Interviewer: The target is an effector-associated domain-containing protein from Pseudomonadota: MNGASDFAQRSSEVRHLVATADLPSAIRKTMDLVRDFSGREHLDEVTVVSMTFCEIECGRRRDELNFEAAMQEKKKIARQLLGLVGEVEIHLVEVGHA

The starting binder is an antibody Fv: VH: QVQLVQSGAEVKKPGSSVKVSCKASGGNFKKHSISWVRQAPGQGLEWMGGISPRLDTANYAQKFQGRVTITADESTSTAYMELSSLRSEDTAVYYCARLNREFDEDTLRYKLYLDIWGQGTTVTVSS VL: QSALTQPASVSASPGQSITISCTGTSSDIGENNFISWYQQHPGKAPKLLIFDVSKRPSGVSHRFSGSKSGNTASLTISGLQAEDEADYYCSSQQPFTGIVFGTGTKVTVL

Where do they meet?

Designer: The structures and binding changes here all come from computation, with nothing measured in a lab. Numbering is sequential along each chain; H: and L: mark the binder's heavy and light chains, and unprefixed residues belong to the target.

The site is mostly helical. The third heavy-chain loop spans Arg79 to Glu94 and also reaches Arg15, while the other two heavy loops sit by Glu94 and Val95. The light chain covers Glu89, Leu92, Val93 and a neighbouring patch around Ala4.

Interviewer: Evaluate a variant with H:serine 52 to valine and H:glutamate 105 to aspartate.

Designer: It probably outperforms the start, and becomes the working design. In the second heavy loop, H:Val52 rests against Glu94, which serine only grazed. In the third, H:Asp105 keeps the salt bridge to Arg79 and adds a backbone hydrogen bond to it. L:Phe34 also gains contact with Val93. Either change could be responsible.

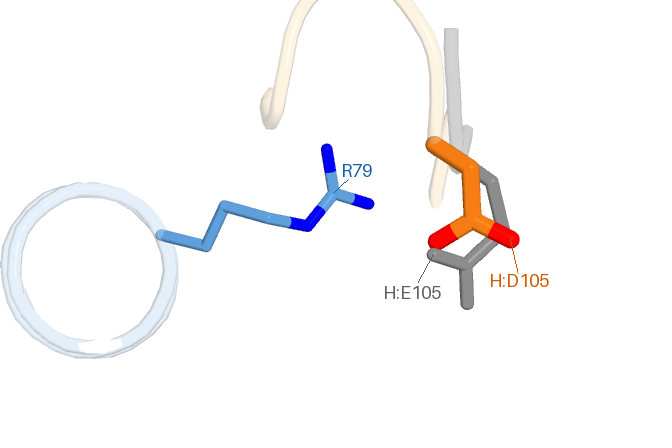
H:glutamate 105 to aspartate beside Arg79, with the old side chain gray, the new one orange and the target blue. Dashes in these pictures mark polar contacts in a single prediction; the text goes by what most predictions agree on, which may be fewer bonds.

Interviewer: Imagine changing only H:tyrosine 110 to lysine. How would affinity compare?

Designer: Predicted affinity is far lower. The tyrosine, in the third heavy loop, lies across Gly86, Glu87 and Ile90 and hydrogen-bonds to Glu87. With lysine, no reliable binding arrangement emerges. Glycine leaves room for a flat ring against a helix, a fit that a flexible, charged chain probably cannot reproduce.

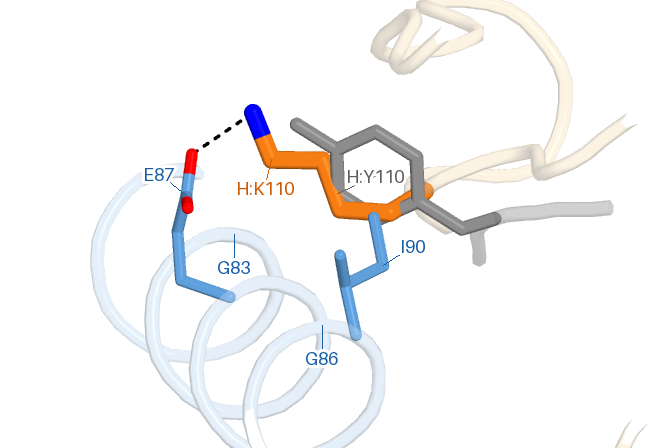
H:tyrosine 110 to lysine, with Gly83, Gly86, Glu87 and Ile90.

Interviewer: Does L:glutamine 93 to tryptophan improve affinity?

Designer: No, computed affinity drops. In the third light loop, tryptophan presses on Val93 where glutamine hardly reached, and H:Leu99 gains contact with Glu94. However, L:Gln94 and L:Pro95 both lose Ala4, suggesting that the bulky ring displaces its own loop.

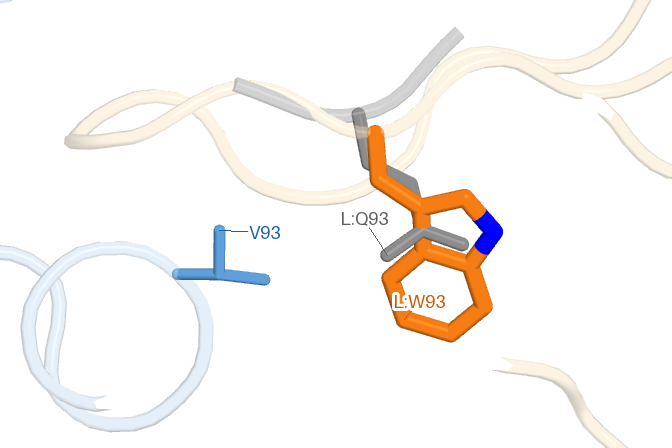
L:glutamine 93 to tryptophan next to Val93.

Interviewer: Does H:threonine 57 to alanine retain, exceed or fall short of the working design's binding?

Designer: It is predicted to exceed it, and the change is kept. This second-loop position touches Val95 with either side chain, so threonine's hydroxyl and extra methyl seem dispensable. H:Ser33 now settles against Glu94, perhaps because the smaller residue allows a closer approach.

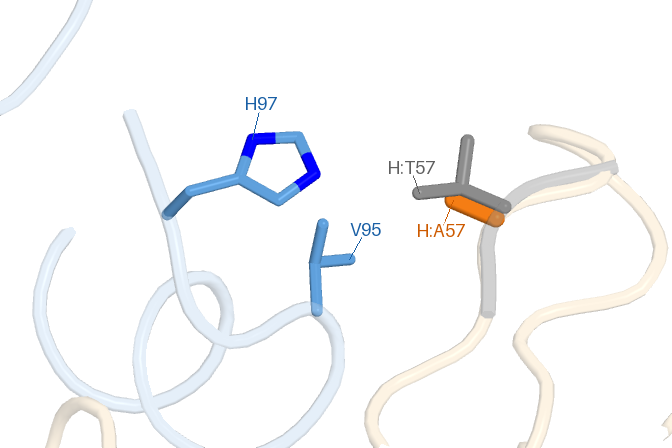
H:threonine 57 to alanine near Val95 and His97.

Interviewer: Assess H:leucine 99 to phenylalanine together with H:phenylalanine 103 to serine.

Designer: The pair probably underperforms the working design by a wide margin. Beforehand, these third-loop residues have H:Leu99 skimming Glu94 and H:Phe103 covering Gly83; afterwards, the binder's placement is uncertain. Crowding at the first position or loss of the ring at the second could explain it.

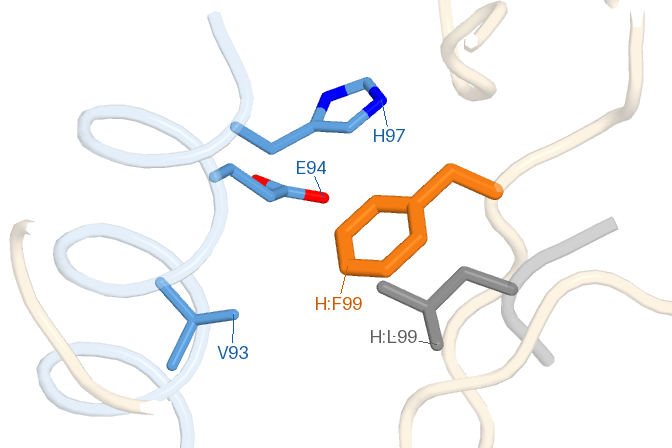
H:leucine 99 to phenylalanine, with Val93, Glu94 and His97.

Interviewer: Suppose the only difference is H:valine 52 to tyrosine. What happens to affinity?

Designer: It is expected to be much lower. Tyrosine still lies against Glu94, as valine does, but L:Pro95 loses Ala4. A loss on the other chain hints that the large ring shifts how the whole binder sits.

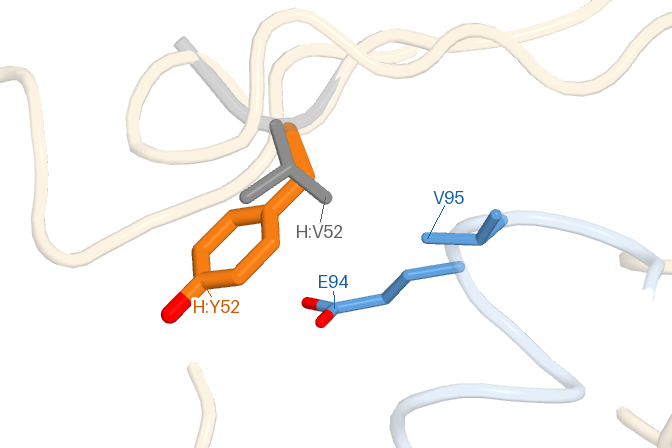
H:valine 52 to tyrosine beside Glu94 and Val95.

Interviewer: Tell me whether H:aspartate 105 to tyrosine improves affinity.

Designer: No, modelled affinity falls. The salt bridge with Arg79 gives way to a glancing contact, while H:Ser33 loses its packing against Glu94 and H:Phe103 leaves Gly83. A neutral ring appears a poor substitute for a negative charge opposite this arginine.

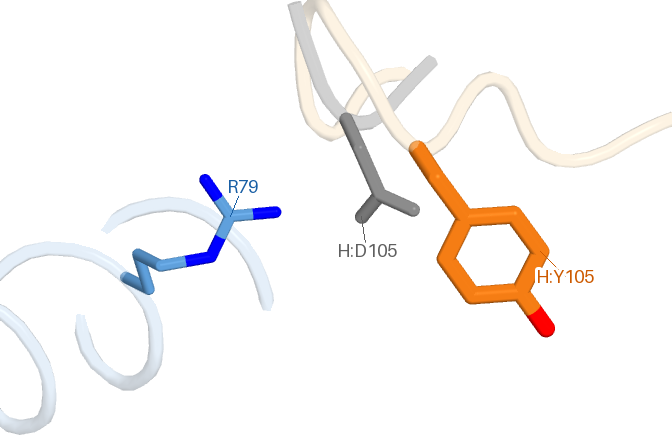
H:aspartate 105 to tyrosine next to Arg79.

Interviewer: Determine how binding compares with H:leucine 99 to isoleucine plus H:leucine 112 to methionine.

Designer: It falls far short of the working design in the prediction. H:Ile99 only brushes Glu94, like the leucine. Further along the loop, H:Met112 keeps Ile90 and Val93 and adds Glu94. Packing is lost between H:Ser33 and Glu94 and between L:Pro95 and Ala4. All these changed side chains are hydrophobic, so shape may be the issue, but neither change can be blamed alone.

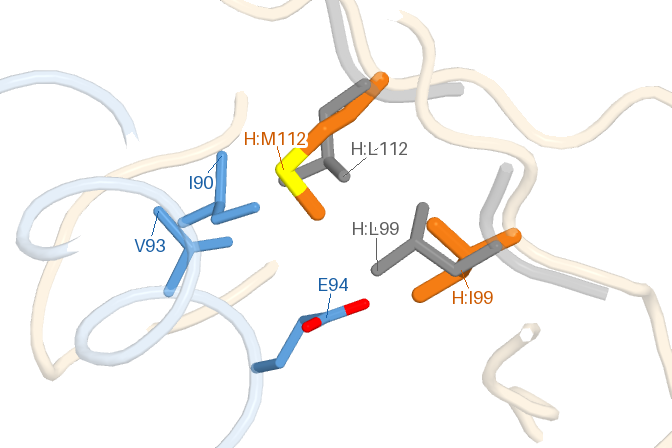
H:leucine 112 to methionine and H:leucine 99 to isoleucine, with Ile90, Val93 and Glu94.

Interviewer: Evaluate H:alanine 58 to asparagine combined with H:arginine 109 to leucine.

Designer: This variant probably binds far more weakly. In the working design, H:Ala58 in the second loop scarcely meets Val95, and H:Arg109 in the third lies against Arg15 despite their shared positive charge. Removing that repulsion might look helpful, yet the variant cannot be placed with confidence. The contacts don't reveal which change does the damage.

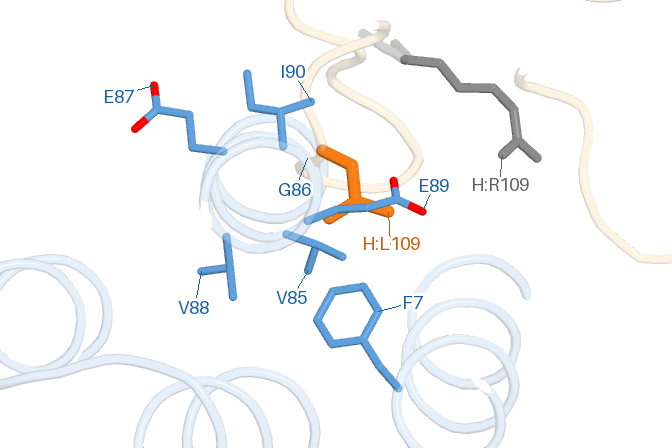
H:arginine 109 to leucine, overlaid on the earlier design's pose, with Phe7 and Val85 through Ile90.

Interviewer: Picture the working design with H:valine 52 to phenylalanine. How does its affinity compare?

Designer: Predicted affinity is lower. Valine's packing against Glu94 dwindles to a light touch, and L:Pro95 again loses Ala4. The penalty is smaller than with tyrosine, but both results suggest too little room for an aromatic ring.

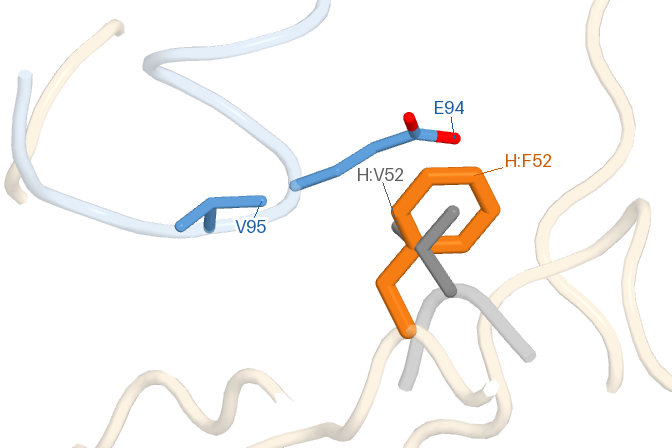
H:valine 52 to phenylalanine near Glu94 and Val95.

Interviewer: Does L:proline 95 to tyrosine raise affinity?

Designer: No, it is computed to drop. Tyrosine keeps this third-loop proline's contacts with Ala4, Leu92 and Val93, and adds Phe7, Ala8 and a hydrogen bond to Glu89. H:Arg109 gains a salt bridge to Glu89, and L:Gln93 closes on Val93. Against that, H:Asn59 loses its hydrogen bond to the Val93 backbone and its contact with Gly96. Those losses, or the loss of proline's rigidity, may outweigh the added contacts.

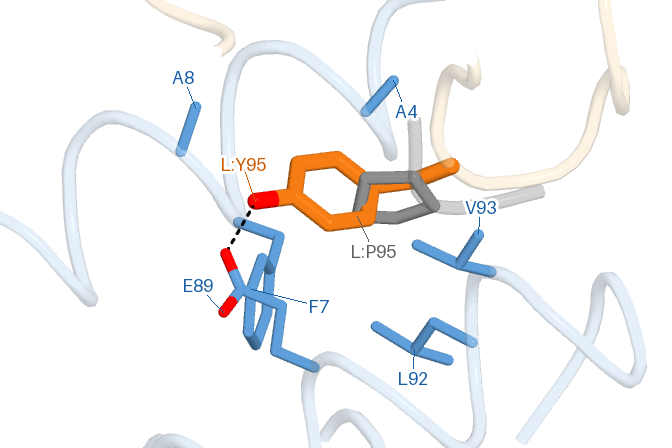
L:proline 95 to tyrosine among Ala4, Phe7, Ala8, Glu89, Leu92 and Val93.

Interviewer: Does H:arginine 101 to phenylalanine match, beat or trail the working design?

Designer: Its predicted binding trails far behind. From the third heavy loop, arginine lays its chain on Ile90 and forms a salt bridge with Glu94. Phenylalanine yields no trustworthy model of the complex. It offers hydrophobic surface, but this acidic stretch probably needs the positive charge too.

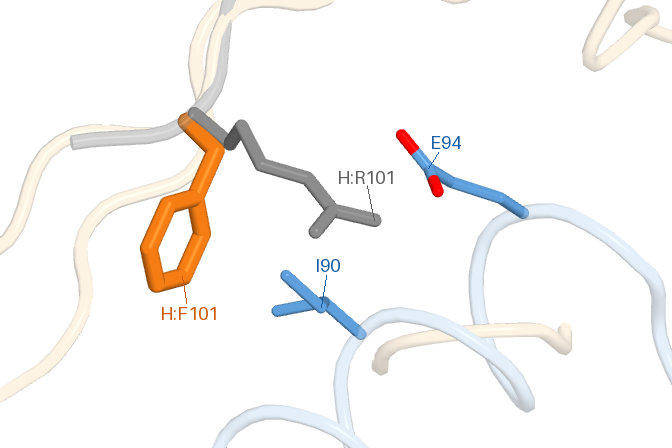
H:arginine 101 to phenylalanine, overlaid on the earlier design's pose, with Ile90 and Glu94.

Interviewer: Assess L:glutamine 94 to valine.

Designer: It probably outperforms the working design, and is carried forward. Both side chains only graze Ala4 and Val93, so the benefit looks indirect. L:Glu31 gains packing against Ser5, as does L:Gln93 against Val93, although H:Asn59 loses Gly96. Valine branches close to the backbone and may steady the third light loop.

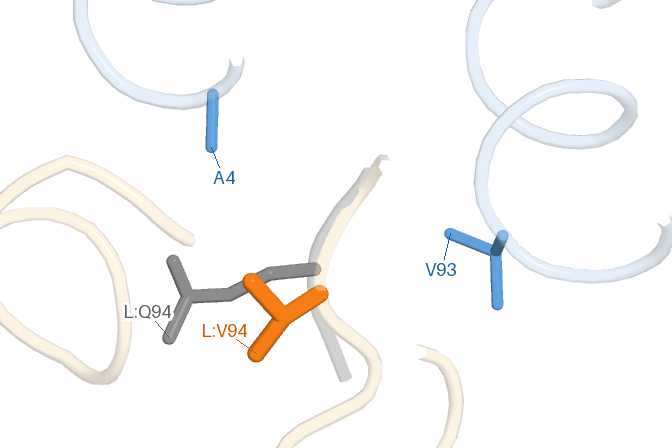
L:glutamine 94 to valine beside Ala4 and Val93.

Interviewer: Imagine H:leucine 108 to glycine. Where does affinity go?

Designer: It is expected to go down, so leucine stays. The backbone hydrogen bond from this third-loop position to Arg15 survives, but glycine has no side chain to cover Arg79 and Leu82. That lost packing, perhaps with added flexibility, is the likely cost.

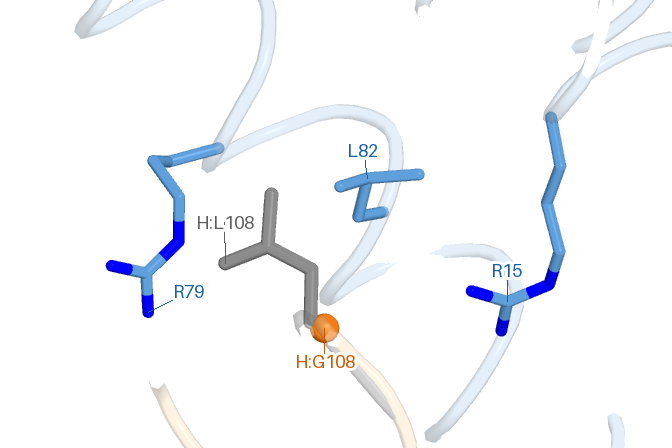
H:leucine 108 to glycine, with Arg15, Arg79 and Leu82.

Interviewer: Tell me whether L:phenylalanine 96 to glycine improves affinity.

Designer: No, predicted affinity declines. The ring reaches from the third light loop to Gly3, Ala4, Phe37, Leu92 and His97, whereas glycine keeps only the backbone-to-backbone hydrogen bond with Leu92. L:Glu31 also loses a hydrogen bond to Gln9, and L:Pro95 loses Ala4. The ring seems to anchor this side of the interface.

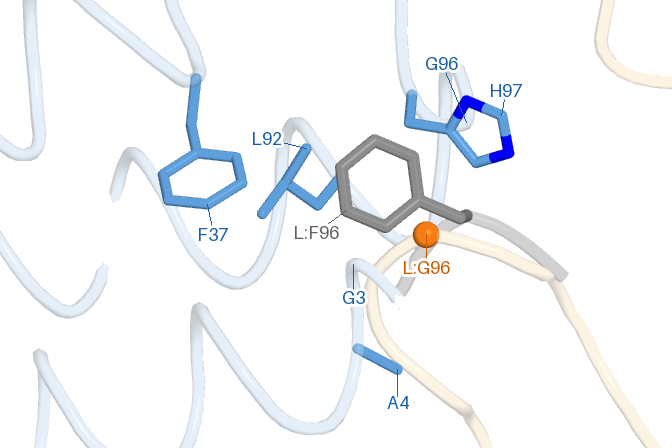
L:phenylalanine 96 to glycine among Gly3, Ala4, Phe37, Leu92, Gly96 and His97.

Interviewer: Which design is best overall?

Designer: The one carrying H:Val52, H:Ala57, H:Asp105 and L:Val94. Its interface is modelled confidently, and it is predicted to bind far better than the start: VH: QVQLVQSGAEVKKPGSSVKVSCKASGGNFKKHSISWVRQAPGQGLEWMGGIVPRLDAANYAQKFQGRVTITADESTSTAYMELSSLRSEDTAVYYCARLNREFDDDTLRYKLYLDIWGQGTTVTVSS VL: QSALTQPASVSASPGQSITISCTGTSSDIGENNFISWYQQHPGKAPKLLIFDVSKRPSGVSHRFSGSKSGNTASLTISGLQAEDEADYYCSSQVPFTGIVFGTGTKVTVL

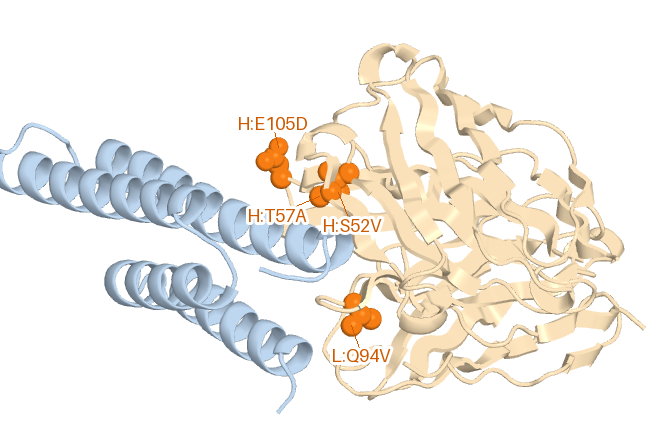
The final complex, with the target pale blue, the binder pale orange and side chains that differ from the start as orange spheres.

Interviewer: What does this target want from a binder?

Designer: The predictions favor complementary charges: an acid at H:105 facing Arg79, and H:Arg101 by Glu87 and Glu94, pairing with Glu87 in the final model. They also favor aromatic rings where H:Tyr110 covers Gly86 to Ile90 and L:Phe96 meets Phe37 and Leu92, along with H:Leu108 against Leu82 and proline at L:95.

Around these, compact side chains do best: valine at H:52, alanine at H:57 and valine at L:94. H:Ala58, H:Leu99, H:Phe103, H:Arg109 and H:Leu112 are safest retained, though the evidence comes only from paired changes.

The predictions disfavor aromatic replacements at H:52, H:101, H:105, L:93 and L:95, lysine at H:110, and glycine in place of a packing side chain. Extra contacts at one position can come with weaker predicted binding when the rest of the interface loses some of its fit.